# Minibinder mutations against a Parcubacteria RNA 2',3'-cyclic phosphodiesterase

The target is RNA 2',3'-cyclic phosphodiesterase from the Parcubacteria group.

Target sequence: MNYLRLFISLPVDAATTREITKKFTGLNLPWEKLKLIQPDQIHLTLKFLGDTPIDKIPPLIATLQEIKLNFQYLELTIENSIIFNSKTPKVLALKIKENKKLQTLFKAIEEKLFSAGLAHRENKKFSAHLNLARIKKTSQHKEFAKFTDWQVHKIIQASYFELKESVLTKKGPEYTTLQTFDL

Starting binder sequence: MSLRQLERRVRNLTQIVAALRRYIRETGNPGPSVIDALRRFEARLARAKAALEAEIARERRRQ

This is the structural model for those sequences.
Amino acid sequence: MNYLRLFISLPVDAATTREITKKFTGLNLPWEKLKLIQPDQIHLTLKFLGDTPIDKIPPLIATLQEIKLNFQYLELTIENSIIFNSKTPKVLALKIKENKKLQTLFKAIEEKLFSAGLAHRENKKFSAHLNLARIKKTSQHKEFAKFTDWQVHKIIQASYFELKESVLTKKGPEYTTLQTFDL
Amino acid sequence: MSLRQLERRVRNLTQIVAALRRYIRETGNPGPSVIDALRRFEARLARAKAALEAEIARERRRQ
């Protein structure tokens, strides 16, 4: 049985991702140590499914279709820059401020997939964020002080969520959308 | 996209289409999103097959 590496994500509107990326790439950072996430790949992960048998794709689509929240779209507020992980820097990201509709969507996905036997519940608290760059060389947090000092106060919009495949390549991950779902 | 990447894409899309068809056959009411997915994946598979054929032809011309 072939497996695909799957995740569920909320894409962000293109104008906003381009603006964020323009400002981000203007920061004085050690760019030789970073792999930029392109604007069209910036997204908010709602659920990581991991290696998933292809036979699970049809019931995943059917189950996710059952989520009818009728939000039309979400407005999300960037709270602050953050570096994951706190011990060893791996990712430069933007943290999303707590949002009730987003939490409702996250919880609906968790419950529907768990009830259908398609995914396990996550033990960690949901921490919404947008990854902007991966750190590809061993580094210390102090090297990215200009990022942690960066003040970003932006509202972002999303109008649907997606079931996506992730394929690791020599150039990094590449994403393919399998299906979209209205909010 | 390389020949190997195109072959992998065709193989995976073939399996997804087969899984979607089997799911629709085995359920009494698969829902509109599953029907739409089948149509979209069938179109993606047709395009992937055409791309593979084009790359095979290019490789033969190089040899």

All structures and binding outcomes described here come from computer prediction, and none has been measured.

## 1. R8V, A19N, S33N and F41Q

In the binder's first helix, R8 grazes target V167 and A19 rests on target P58. In its second, S33 hydrogen-bonds to target Q65 and Q179, and F41 lies against target L178.

Predicted affinity is far lower, and the model finds no reliable placement for the mutant. Putting polar amides at the nonpolar contacts of A19 and F41 may contribute, but the mutations' effects cannot be separated.

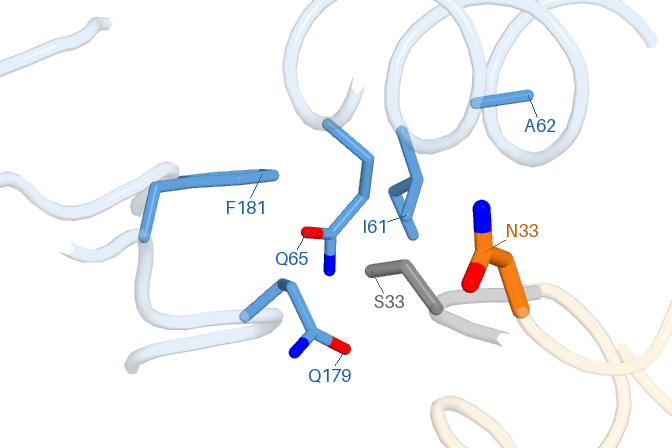
S33N near target I61, A62, Q65 and Q179, with the old side chain in gray, the new one in orange and target residues in blue. The close-ups each come from a single predicted structure, whose polar contacts are dashed; some don't hold up in repeat predictions, and the text doesn't count them.

## 2. P30R

Binder P30 sits in the loop between the helices and has no lasting contact with the target.

Predicted binding is about the same, so P30 stays. Arginine finds no partner either, and the contacts of binder V34 with target A62 and binder R44 with target T177 drop away. This position seems to contribute little.

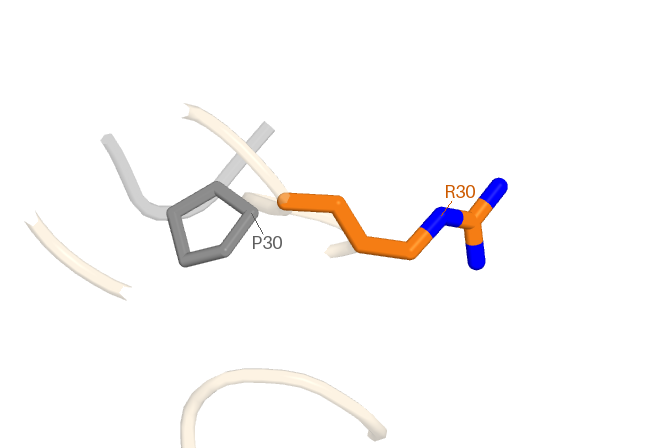
P30R, with no target residue near enough to draw.

## 3. A19N, L20Y, S33Y and V34I

Binder A19 and L20 both meet target P58. S33 bonds to target Q65 and Q179, while V34 touches target A62.

The model predicts a large loss, with no dependable bound structure. Added bulk may crowd these close contacts, though no single mutation can be blamed from this mutant alone.

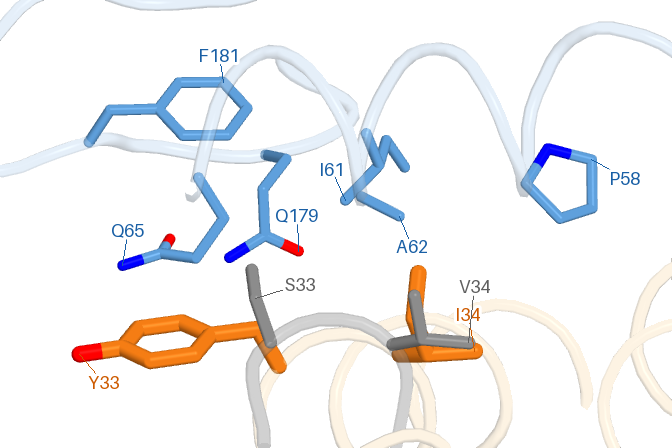
S33Y and V34I near target P58, I61, A62, Q65 and Q179.

## 4. V34L

Binder V34, on the second helix, sits against A62 in a target helix.

This mutant is much less likely to bind, by the model, which cannot settle on a pose. Leucine branches farther from the backbone than valine, and its wider tip may not fit against the target helix.

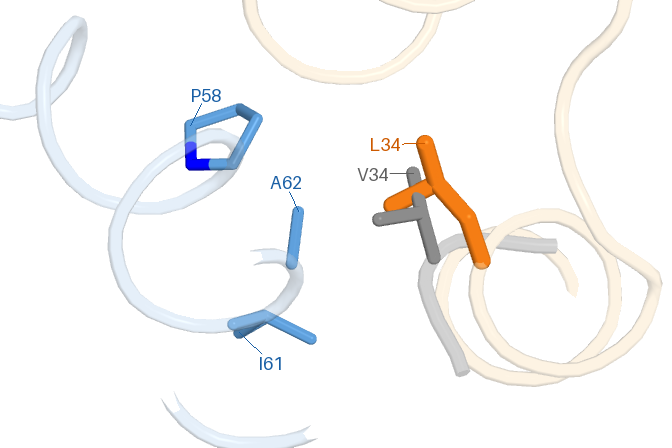
V34L laid onto the earlier design's pose, beside target P58, I61 and A62.

## 5. S33Y

Binder S33 lies against target Q65 and hydrogen-bonds to it, while its backbone bonds to target Q179.

Tyrosine is predicted to impair binding severely, leaving no trustworthy pose. The ring probably needs more room than these glutamines allow. This mutation could by itself account for the loss in mutant 3.

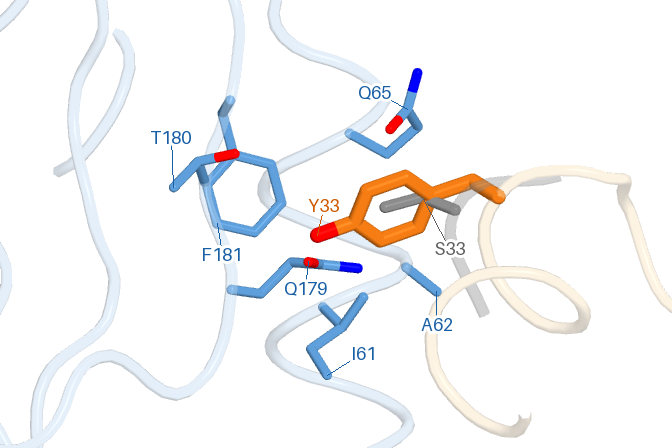
S33Y laid onto the earlier design's pose, near target Q65, Q179 and F181.

## 6. V34I

Binder V34, which touches target A62, is lengthened by one methyl group.

The result is a predicted gain, and this becomes the best design so far. I34 keeps the A62 contact and also reaches target I61. Unlike leucine, isoleucine retains valine's branch next to the backbone, which likely lets it add nonpolar surface without spoiling the fit.

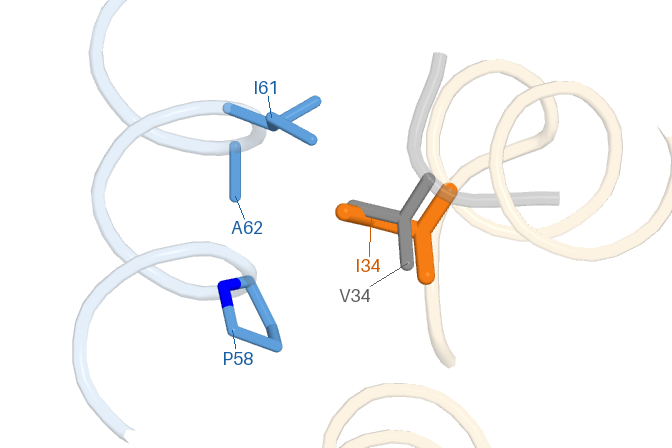
V34I beside target P58, I61 and A62.

## 7. F41N

Binder F41 leans from the second helix onto L178 in a target strand.

Predicted affinity hardly moves, and F41 is kept. Asparagine only brushes L178, and binder R44 loses its bond to that residue's backbone. Meanwhile binder I16 reaches target L4, and binder D36 and the S33 backbone bond to target Q179, perhaps making up for the missing ring.

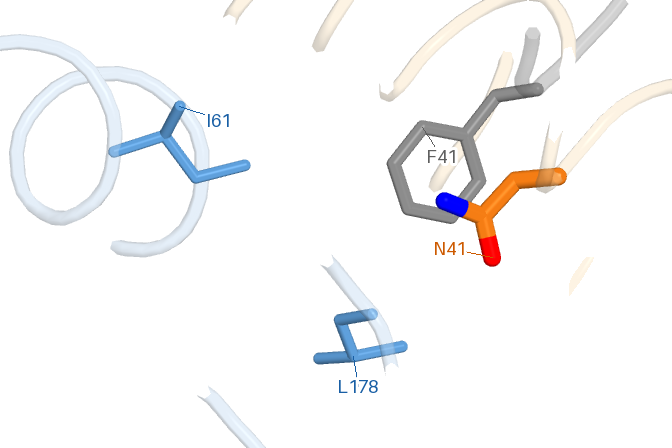
F41N near target I61 and L178.

## 8. R44M

Binder R44, on the second helix, hydrogen-bonds to the backbone of target L178.

Methionine is expected to help, and it joins I34 in the best design so far. The hydrogen bond disappears and M44 just skims target T177, so the contacts do not explain the gain. Removing positive charge here is one possible reason.

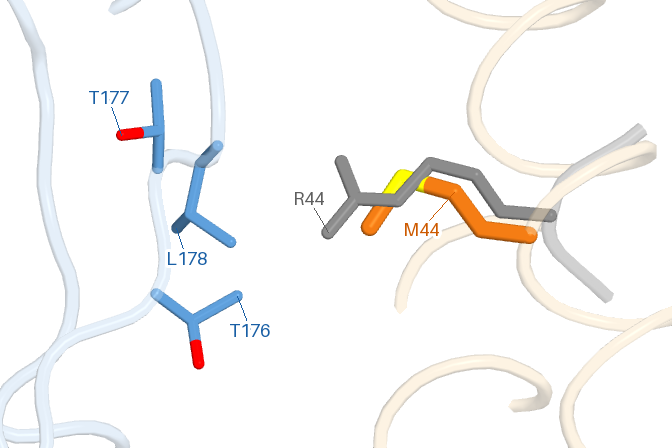
R44M near target T176, T177 and L178.

## 9. L20I

Binder L20, on the first helix, rests against the ring of target P58.

Predicted affinity is much lower, so the mutation is dropped. I20 still meets P58 and binder I16 picks up target L4, leaving no obvious cause in the contacts. Branching next to the backbone may suit this helical position poorly.

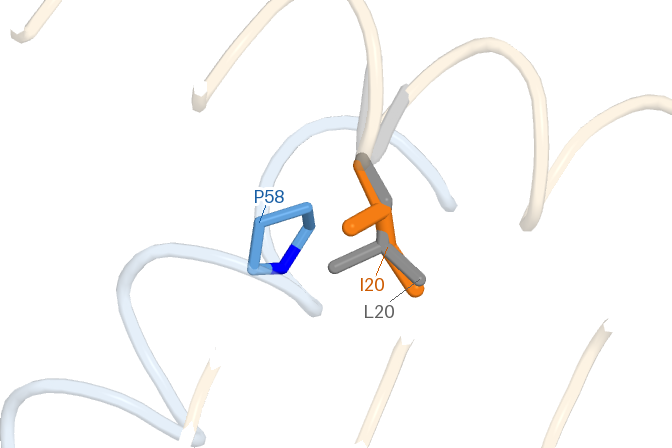
L20I beside target P58.

## 10. I16Y

Binder I16 nestles against target I54 and I57.

The substitution is expected to hurt considerably, and I16 stays. Y16 keeps those partners and reaches target L178. Binder A19 also meets target I54, and binder R9 gains a salt bridge to target E165 and a hydrogen bond to target T176. Despite these additions, a large ring with a polar tip probably fits this nonpolar patch badly.

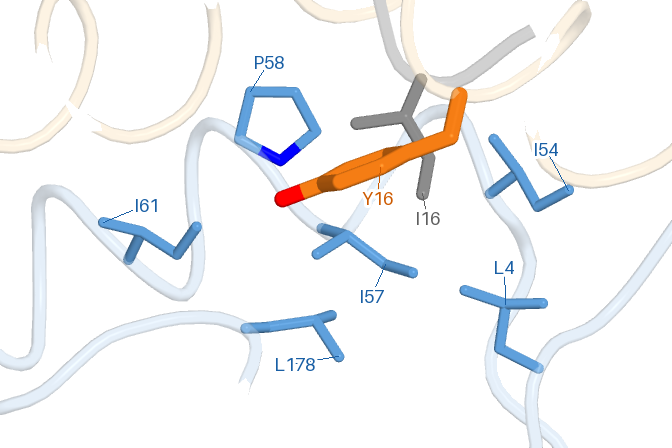
I16Y among target L4, I54, I57, P58, I61 and L178.

## 11. R22E

Binder R22, on the first helix, forms a salt bridge with target D55.

Reversing the charge gives a predicted loss and is not carried forward. E22 makes no stable contact. The salt bridge is gone, and the glutamate likely repels D55.

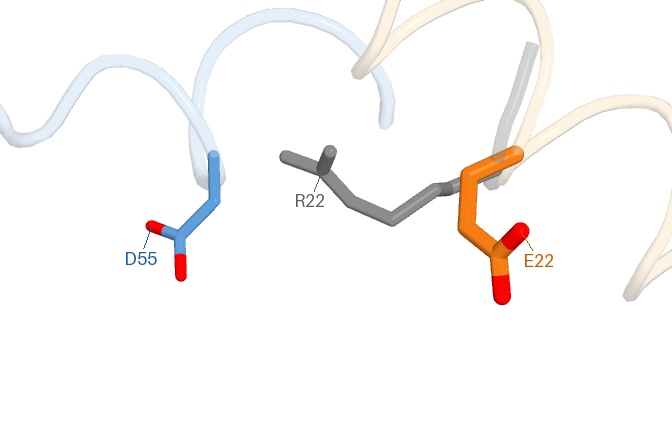
R22E near target D55.

## 12. R40D

Binder R40, on the second helix, hydrogen-bonds to target Q179 and the backbone of target L178.

Predicted affinity is higher, making this the best design so far. D40 keeps only the bond to Q179, whose amide can donate hydrogen to a carboxylate. As with R44M, an arginine beside this strand is removed, which suggests that less positive charge is favorable here.

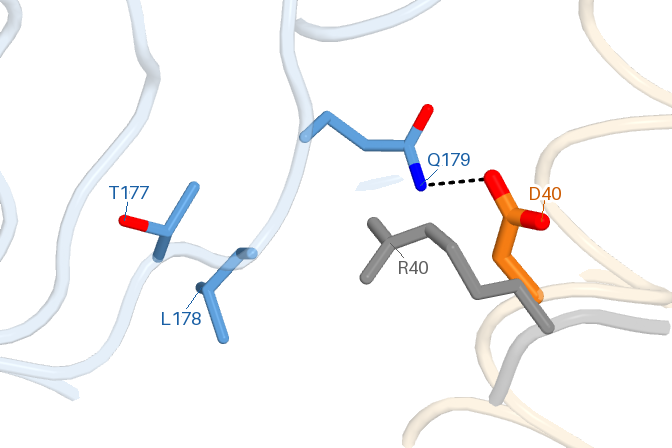
R40D near target T177, L178 and Q179.

## 13. L20F, R21K, T27I and G31S

Binder L20 touches target P58. R21 and T27 in the first helix and G31 in the loop have no persistent target partners.

Together these mutations are predicted to improve binding, and all enter the best design so far. F20 spans target P58 and I61, while binder I34 loses its I61 contact. S31 grazes target Q65, and K21 and I27 stay clear of the target. The broader phenylalanine contact is a plausible cause, but it is not tested alone.

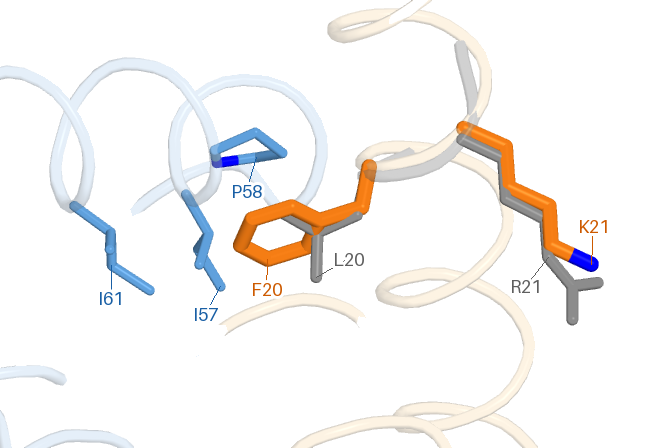
L20F and R21K, with target I57, P58 and I61.

## 14. S33T

Binder S33 now lies against target Q65 and bonds to it through its own backbone.

The model sees no real change in binding, so serine remains. T33 preserves the backbone bond and adds a side-chain hydrogen bond to Q65. An extra methyl apparently fits, though the new bond brings no evident benefit.

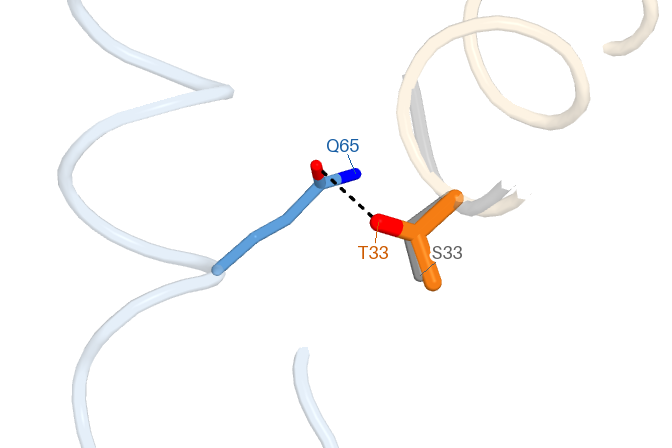
S33T beside target Q65.

## 15. F20L, S31G, I34V and D40R

These mutations restore starting residues. Binder F20 covers target P58 and I61, S31 brushes target Q65, I34 meets target A62, and D40 bonds to target Q179.

A large predicted loss follows, and the reversions are discarded. L20 reaches only P58, G31 loses Q65, and binder S33 loses its backbone bond to Q65. V34 and R40 keep the A62 and Q179 contacts, and binder A37 gains target I61. The loss fits the earlier gains from these positions without showing which matters most.

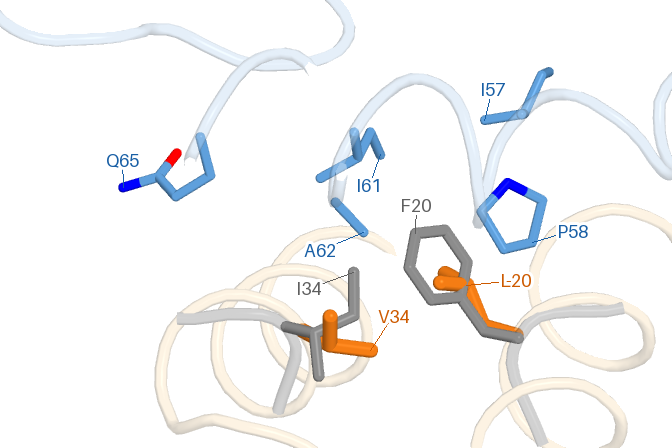
I34V and F20L near target I57, P58, I61, A62 and Q65.

## 16. Y23F

Binder Y23, on the first helix, lies across target P58, P59 and A62.

Predicted affinity is essentially unchanged, and Y23 is retained. Phenylalanine touches the same residues, suggesting that the ring makes the contact and the hydroxyl is dispensable.

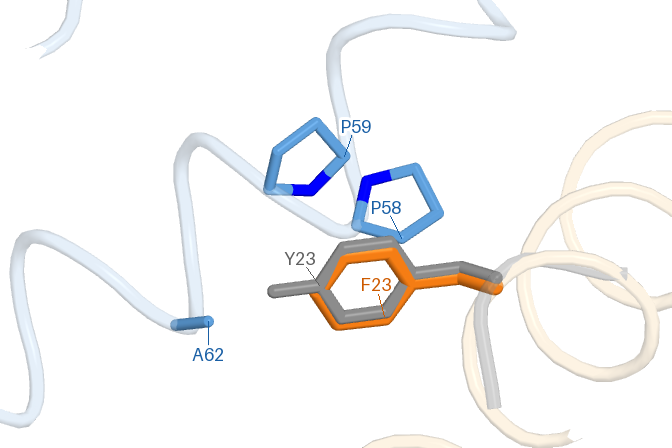
Y23F beside target P58, P59 and A62.

## 17. R22Y

In the best design so far, binder R22 makes only glancing contact with target D55.

The mutant is about as likely to bind, by the model, and is not adopted. Y22 has no regular target partner. A neutral residue is tolerated here, so the earlier R22E loss may owe more to repulsion than to the missing salt bridge, although the surrounding design differs.

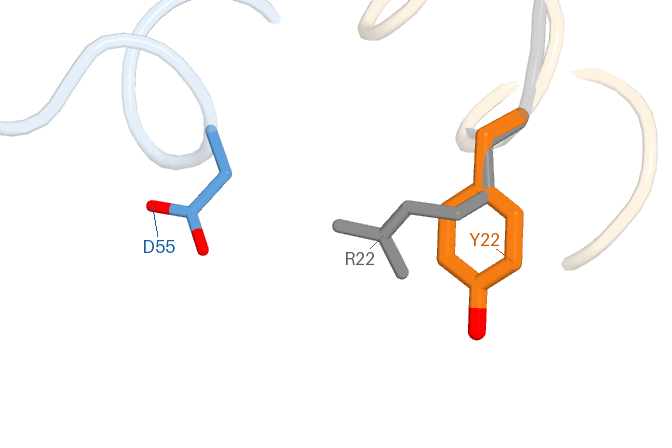
R22Y near target D55.

## 18. S33A

Binder S33 rests against target Q65, with a hydrogen bond from its backbone.

Removing the hydroxyl has little predicted effect, and S33 stays. Alanine preserves both interactions. With serine, threonine and alanine tolerated and tyrosine not, small size appears to matter more than polarity.

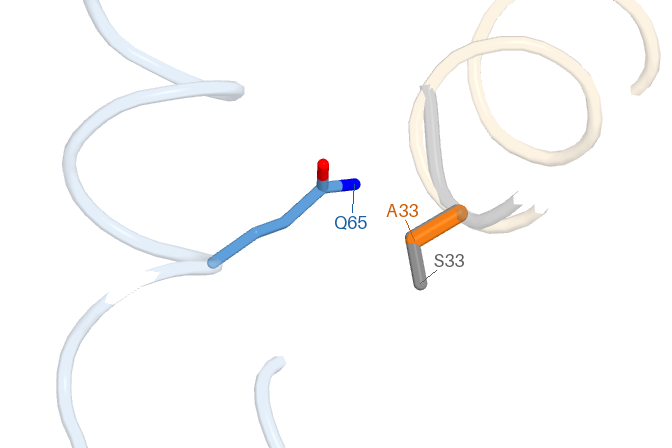
S33A beside target Q65.

## The best design and what the target favors

The best design overall is mutant 13, which carries L20F, R21K, T27I, G31S, V34I, R40D and R44M. Its predicted binding is far better than the starting binder's, and its interface is modelled with confidence.

Final binder sequence: MSLRQLERRVRNLTQIVAAFKRYIREIGNPSPSIIDALRDFEAMLARAKAALEAEIARERRRQ

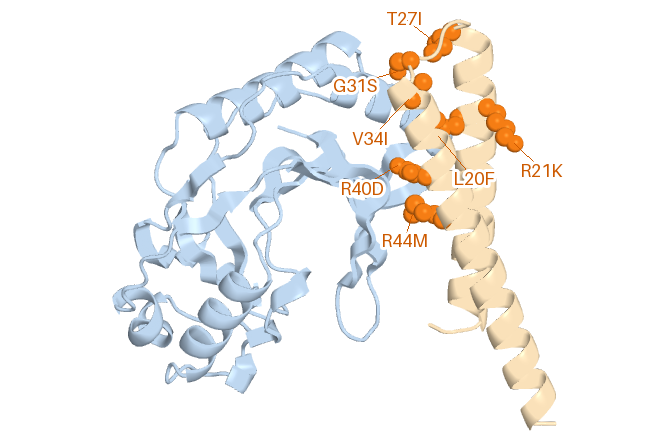
The final complex, with the target in pale blue, the binder in pale orange and side chains that differ from the start as orange spheres.

The predictions favor well-fitted nonpolar side chains over the target's helical patch of I54, I57, P58, P59, I61 and A62. On the binder, that means isoleucine at 16 and 34 and a tyrosine or phenylalanine ring at 23. Phenylalanine at 20 also looks suitable, though it arrived with other mutations. Binder Q15 and A19 complete this surface, with N12 against target L4.

Toward target Q65 and the strand from T177 to Q179, the predictions favor a small residue at binder position 33, and aspartate at 40 and methionine at 44 in place of arginines. Binder F41 contacts target I61, L178 and Q179, although asparagine is tolerated there in an earlier design.

The model disfavors tyrosine at binder positions 16 and 33, isoleucine at 20, leucine at 34, and glutamate at 22 near target D55. Shape and charge appear to matter more here than simply adding contacts.